# Fitting a Helical Minibinder to a Campylobacter Beta-Lactamase

The starting design is a 63-residue minibinder that lays its second and third helices against a largely helical surface of its target, a beta-lactamase from Campylobacter.

Target sequence: MKKILVLATALFALNAMANENLDKANELYAKKNFNEAYLAFNKACGEGEKKACTMNAIMLFNGDGVAKDRAQAEKIFTKMCDENEGMACEKLGEMTAYGLIKDKDDNEAKSEEKAKALFKKACDNGYKPACDFVTK

Starting design: MSEEEKRKAAEREAIELAQKYASQGGLTRAEKREIRQKIADLVNNYGFDSKVKALIYNLLKQN

Modelled complex:
């Protein structure tokens, strides 16, 4: 009983710290302080905040404070989407829909089907902006 | 131009391109591909509003 209560209190405190680190990273990003934002997102990502991992990938995709690397960003988005991080699924869906993910088979019908599934997964996993992509 | 004004101008351009894509006005496959690439560049360079991105996506759908 006592050890379980202490563990629950420690887990609550760690979650609160991870949320504060994500908020700080988002503020730095919004102010275009990209070098510090990238480091802050990386720290929050290492502490288990999946949204911060996705934000690092967005920064790689755009080249915000780091060298642009869309291939690495796609790998991170794929991993985070597999772990049900909704924003990553939405970004992967956009990349698929706009032809940014290179495919030997340039098949628009298959790309549309994949993008639709990714947007639905993003919406279902709590990333509400992705719900605007789902057919009403 | 402010950053917001640049974004809104880019959004209008992307919507116009998506409408041209959707009109089926005799575009070749190569022309459609170029339009999609230009839209992707605008979307990715200007941080578009999510509702605008959804509108563009729905205009670009093949079926």
């Amino acid at each position: 009983m006592k050890k379980i209560l202490v563990l629950a209190t420690a887990l609550f405190a760690l979650n609160a710290m991870a949320n504060e680190n994500l908020d700080k990273a988002n503020e730095l990003y919004a102010k275009k302080n990209f070098n510090e934002a990238y480091l802050a997102f990386n720290k929050a990502c290492g502490e288990g905040e999946k949204k911060a991992c996705t934000m690092n990938a967005i920064m790689l995709f755009n080249g915000d404070g780091v060298a642009k690397d869309r291939a690495q960003a796609e790998k991170i988005f794929t991993k985070m989407c597999d772990e049900n991080e909704g924003m990553a699924c939405e970004k992967l869906g956009e990349m698929t829909a706009y032809g940014l993910i290179k495919d030997k088979d340039d098949n628009e019908a298959k790309s549309e089907e994949k993008a639709k599934a990714l947007f639905k997964k993003a919406c279902d996993n709590g990333y509400k902006p992705a719900c605007d992509f789902v057919t009403k | 131009m402010s950053e917001e004004e640049k974004r809104k101008a880019a959004e209008r351009e992307a919507i116009e391109l998506a409408q041209k894509y959707a009109s089926q006005g005799g575009l070749t496959r190569a022309e459609k591909r170029e339009i999609r690439q230009k839209i992707a560049d605008l979307v990715n360079n200007y941080g578009f509003d999510s509702k605008v991105k959804a509108l563009i996506y729905n205009l670009l759908k093949q079926n």

On binder helix 2, Ile39, Ala40 and Val43 gather around target Tyr98, while Arg29 and Arg33 form salt bridges with target Asp106. On helix 3, Ala54 and Tyr57 lie against target Phe133, and Lys51 and Lys53 pair with target Asp132 and Glu94. All structures and binding effects here are computed rather than measured, so they may be mistaken.

Each candidate is made from the parent sequence, meaning the best design so far, and compared with it.

## Along helices 2 and 3

Can Asn44→Pro + Ser50→Met + Lys61→His + Gln62→His out-bind the parent sequence?

Result: No, it is predicted to fall short. The original residues touch target Phe61, Pro129, Glu112 and Glu108, respectively, and the candidate cannot be placed reliably. Proline may disturb helix 2, but its effect is not isolated.

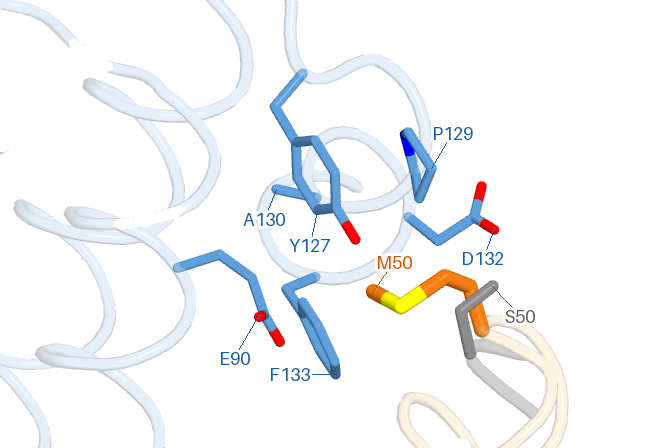
Ser50→Met near target Pro129 and Asp132, with the old side chain gray, the new one orange and target residues blue. Each close-up shows one of several predicted models, with close polar atoms joined by dashes; the text follows the consensus of the predictions, so the two can differ.

Should we keep or toss Asn58→Glu?

Result: Either; predicted binding is about the same, and the parent sequence stands. Asparagine has no lasting target contact, and glutamate only grazes target Thr135.

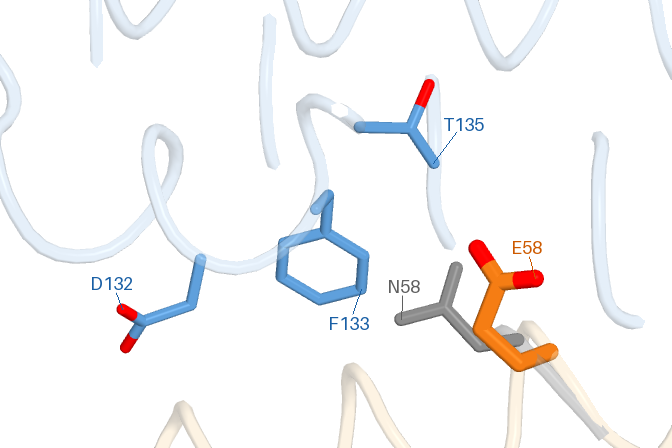
Asn58→Glu near target Asp132, Phe133 and Thr135.

Is Glu3→Trp + Arg36→Val + Asn44→Trp + Tyr57→Ile bad news for binding?

Result: Yes, predicted binding suffers badly, and no dependable bound arrangement emerges. Binder Tyr57 ordinarily rests on target Ala97, Phe119 and Phe133. Branched isoleucine may cover that patch less well than a flat ring, though the other substitutions could share the blame.

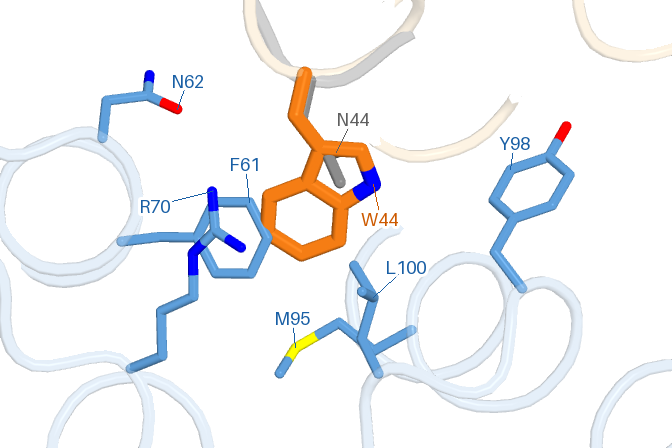
Asn44→Trp, overlaid on the parent's pose, near target Phe61 and Arg70.

Can Gln37→His bind better than the parent sequence?

Result: No, the prediction is a tie, so Gln37 stays. Glutamine brushes target Leu100, whereas histidine packs against it and hydrogen-bonds to the backbone of target Gly99. The added contacts bring no clear benefit here.

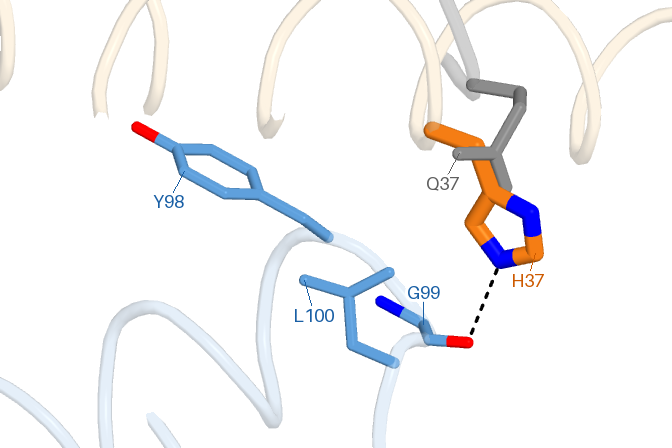
Gln37→His beside target Tyr98, Gly99 and Leu100.

Keep or toss Ala54→Asn + Lys61→Gly?

Result: Toss; modelled binding worsens sharply. Binder Ala54 nestles against target Asp132 and Phe133, and binder Lys61 against target Glu112, but the candidate's position is uncertain. Asparagine may crowd the interface, and glycine may loosen the helix.

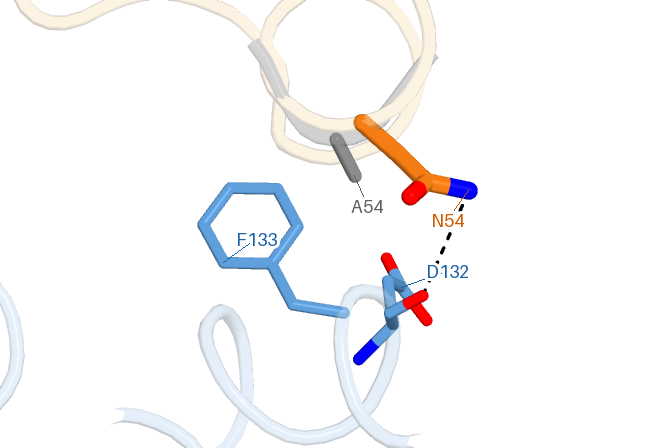
Ala54→Asn beside target Asp132 and Phe133.

Does Leu42→Ala + Leu55→Ala spell trouble for binding?

Result: No, the predicted news is neutral, and the parent sequence is retained. Neither position holds a target contact before or after, which probably explains the tolerance.

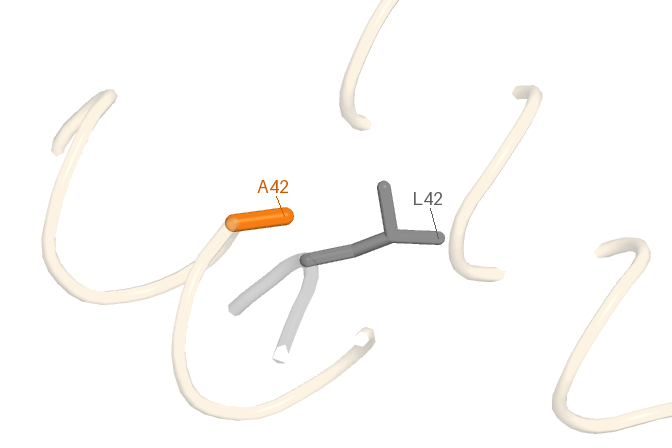
Leu42→Ala, with no target residue near enough to draw.

Can Arg29→Met + Arg36→Lys + Lys51→Arg + Tyr57→Thr outdo the parent sequence?

Result: No, it is predicted to fall far short, with no trustworthy placement. Methionine cannot keep the salt bridge to target Asp106, and threonine offers target Phe119 and Phe133 much less surface than tyrosine does. Either loss could matter.

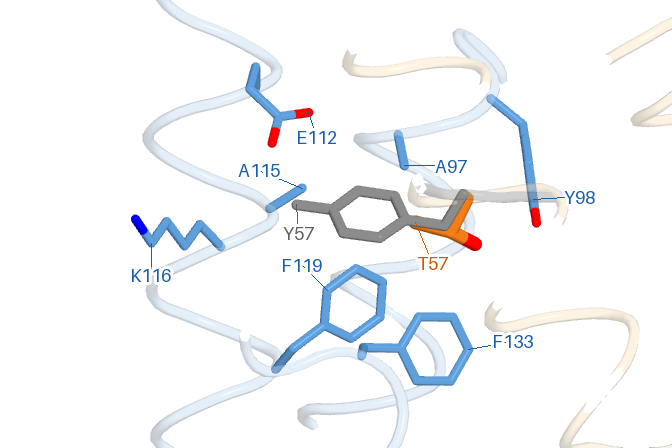
Tyr57→Thr, overlaid on the parent's pose, near target Ala97, Phe119 and Phe133.

Is Glu3→Val + Arg33→Lys + Val43→Arg + Asn44→Glu one to keep or to toss?

Result: Toss; computed binding worsens. Charged side chains replace those that meet target Tyr98 and Phe61, perhaps a poor match for these rings. With the candidate's placement unresolved, that remains a guess.

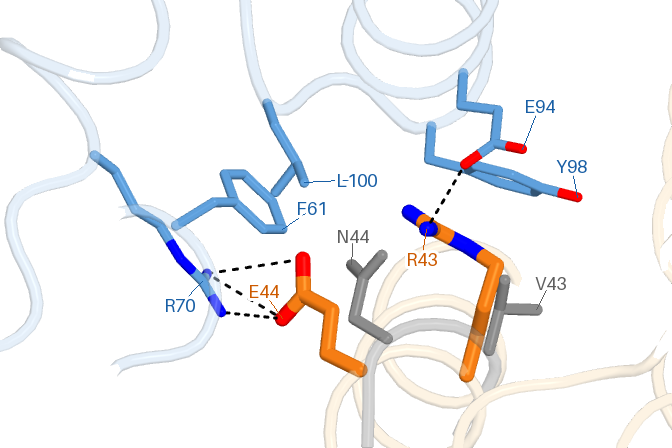
Val43→Arg + Asn44→Glu near target Phe61, Arg70 and Tyr98.

Is Arg36→Met + Asn44→Tyr + Ser50→Ala + Tyr57→Arg bad news?

Result: Yes, predicted binding drops steeply, and no convincing complex appears. Arginine at binder position 57 would bring charge to the nonpolar patch that tyrosine covers, one plausible cost among several.

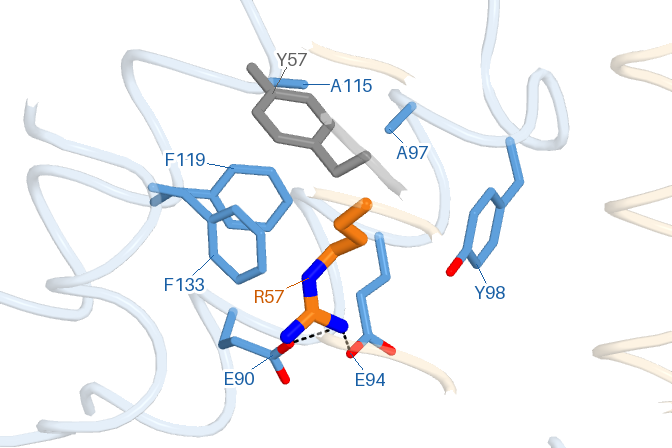
Tyr57→Arg near target Glu94, Ala97, Phe119 and Phe133.

Can Glu3→Tyr + Arg33→Tyr + Ala54→Met + Tyr57→Gln out-bind the parent sequence?

Result: No, its predicted binding is far weaker. The binder gives up a charge facing target Asp106, adds bulk beside target Phe133 and trades a ring for a polar amide. It finds no clear seat, and the causes cannot be separated.

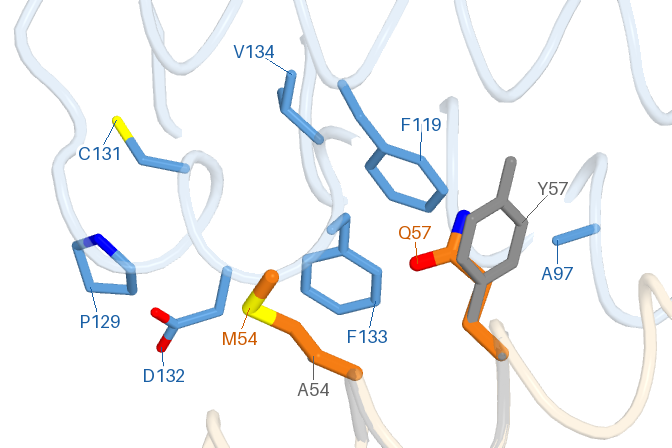
Ala54→Met + Tyr57→Gln, overlaid on the parent's pose, near target Phe119, Asp132 and Phe133.

Do we keep or toss Arg36→Lys + Tyr57→Phe?

Result: Keep; predicted binding improves, and this becomes the parent sequence. Where arginine only skims the surface, binder Lys36 packs against target Tyr98 and hydrogen-bonds to the backbone of target Ala97. Binder Phe57 retains tyrosine's partners and adds target Ala115 and Lys116, while binder Gln62 gains packing against target Glu112.

Unlike isoleucine, threonine, arginine and glutamine, phenylalanine preserves the ring, shedding only the hydroxyl. That may suit this nonpolar patch, but neither substitution can take the credit alone.

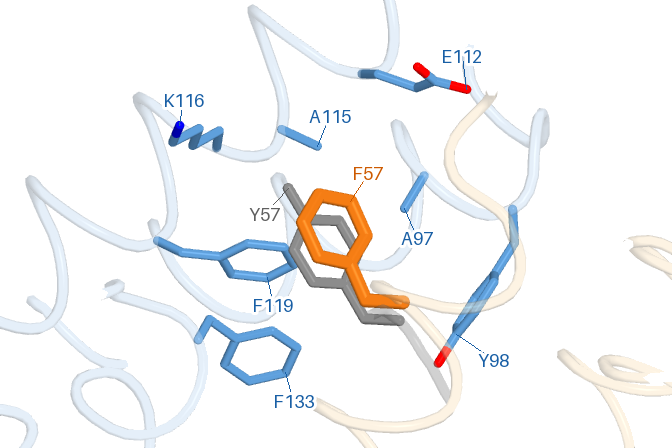
Tyr57→Phe among target Ala97, Ala115, Lys116, Phe119 and Phe133.

## Around target Leu100 and Arg70

On this parent sequence, is Gln37→His bad news for binding?

Result: No, good news: predicted binding rises, and His37 is carried forward. A glancing contact with target Arg70 and Leu100 gives way to packing on Leu100 and a hydrogen bond to the target's Gly99 backbone, although binder Gln62 loses hold of target Glu112. Histidine makes the same contacts in the earlier tie, so they do not explain the difference; its value seems to depend on the surrounding sequence.

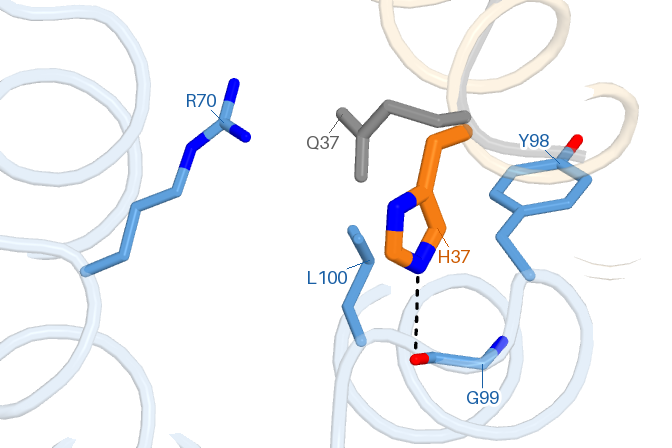
Gln37→His near target Arg70, Gly99 and Leu100.

Can Glu3→Asp + Ile15→Leu + Asn44→Ser + Asn58→Glu beat the parent sequence?

Result: Yes, it is predicted to, and all four substitutions are carried forward. Binder Asp3 forms a salt bridge with target Lys32, where glutamate has no steady partner. Binder Ser44 keeps asparagine's contact with target Phe61 and adds a hydrogen bond to target Arg70, and binder Lys53 now also packs against target Glu94. Binder positions 15 and 58 remain without lasting contacts. The new polar links may drive the gain, though neither is tested alone.

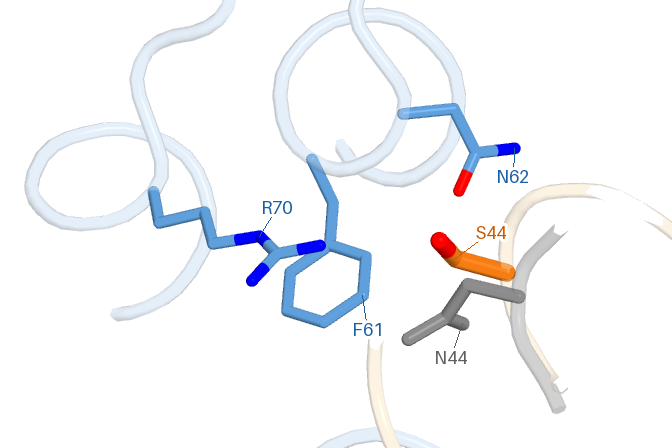
Asn44→Ser beside target Phe61, Asn62 and Arg70.

## Facing target Phe133, Tyr98 and Arg70

Keep or toss Ala54→Ile?

Result: Toss; modelled binding is far worse. Like alanine, isoleucine touches target Asp132 and Phe133, but binder Val43 loses target Tyr98, and binder Ser50 loses target Pro129 and a hydrogen bond to target Asp132. The larger side chain appears to prop the surfaces apart.

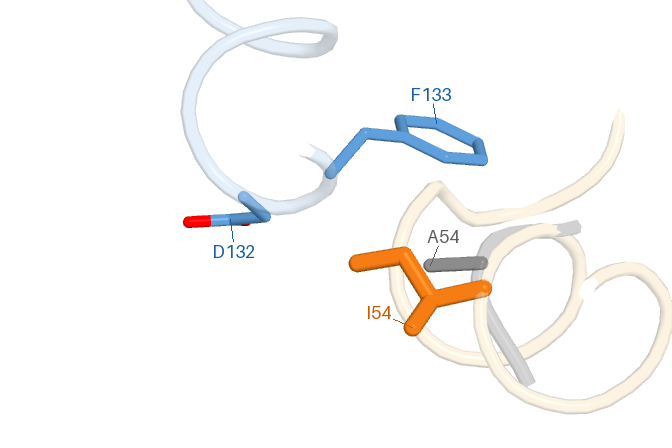
Ala54→Ile beside target Asp132 and Phe133.

Does Ile39→Trp mean trouble for binding?

Result: Yes, predicted binding suffers greatly. Isoleucine sits against target Tyr98, while the tryptophan candidate has no reliable placement. Both are hydrophobic, so size or shape is the likelier problem.

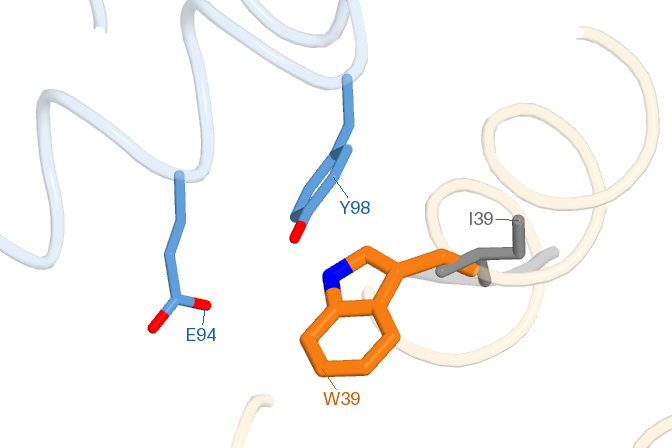
Ile39→Trp near target Glu94 and Tyr98.

Can Asp41→Gly out-bind the parent sequence?

Result: No, its computed binding falls short. In this parent sequence, binder Asp41 forms a salt bridge with target Arg70, and glycine leaves no contact in its place. The lost charge pair probably matters, and glycine may also destabilize the helix.

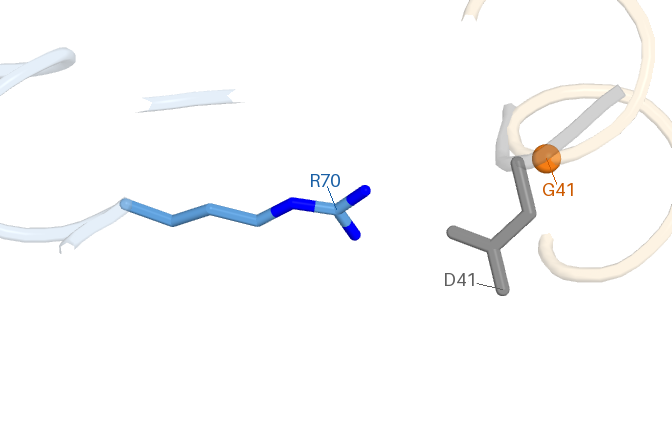
Asp41→Gly beside target Arg70.

Should we keep or toss Ala54→Glu?

Result: Toss; predicted binding worsens severely, and the bound arrangement becomes uncertain. Glutamate would put extra bulk against target Phe133 and a like charge beside target Asp132. Every larger residue tried here, alone or in company, accompanies a large loss, which suggests that space is the common limit.

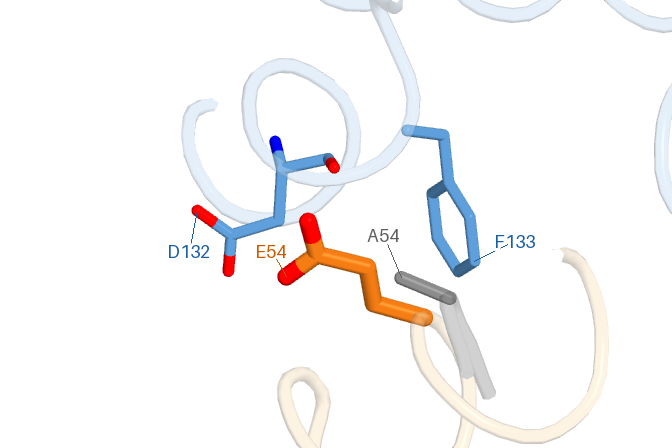
Ala54→Glu beside target Asp132 and Phe133.

## The whole interface

The best design carries Glu3→Asp + Ile15→Leu + Arg36→Lys + Gln37→His + Asn44→Ser + Tyr57→Phe + Asn58→Glu. It is predicted to bind far better than the starting design, with a confidently modelled interface.

Final design: MSDEEKRKAAEREALELAQKYASQGGLTRAEKREIKHKIADLVSNYGFDSKVKALIFELLKQN

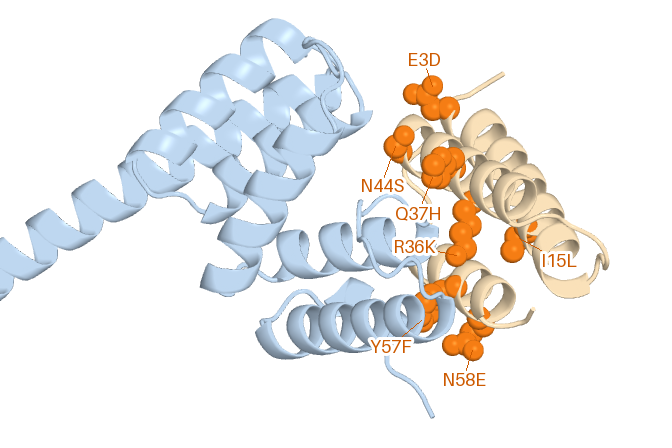
The final complex, with the target pale blue, the binder pale orange and side chains that differ from the start as orange spheres.

The predictions favor close packing on two aromatic patches. Target Tyr98 takes the aliphatic side chains of binder Ile39, Ala40, Val43 and Leu60, with Lys36 alongside. The patch around target Phe119 and Phe133 appears to want a ring at binder position 57, phenylalanine in the best design, and a residue as small as alanine at 54.

Around these patches, they favor complementary polar groups: binder His37 at the backbone of target Gly99, and an acid at binder position 41 facing target Arg70. Binder Ser44 and Asp3 fit that pattern, though their support comes from a combined candidate. Binder Lys51 and Lys53 supply positive charge opposite target Asp132, Glu90 and Glu94.

The clearest things to avoid are added bulk at binder position 54, tryptophan at 39 and glycine at 41. Removing the ring at 57 also looks costly in the predictions, although it is only ever tried alongside other substitutions.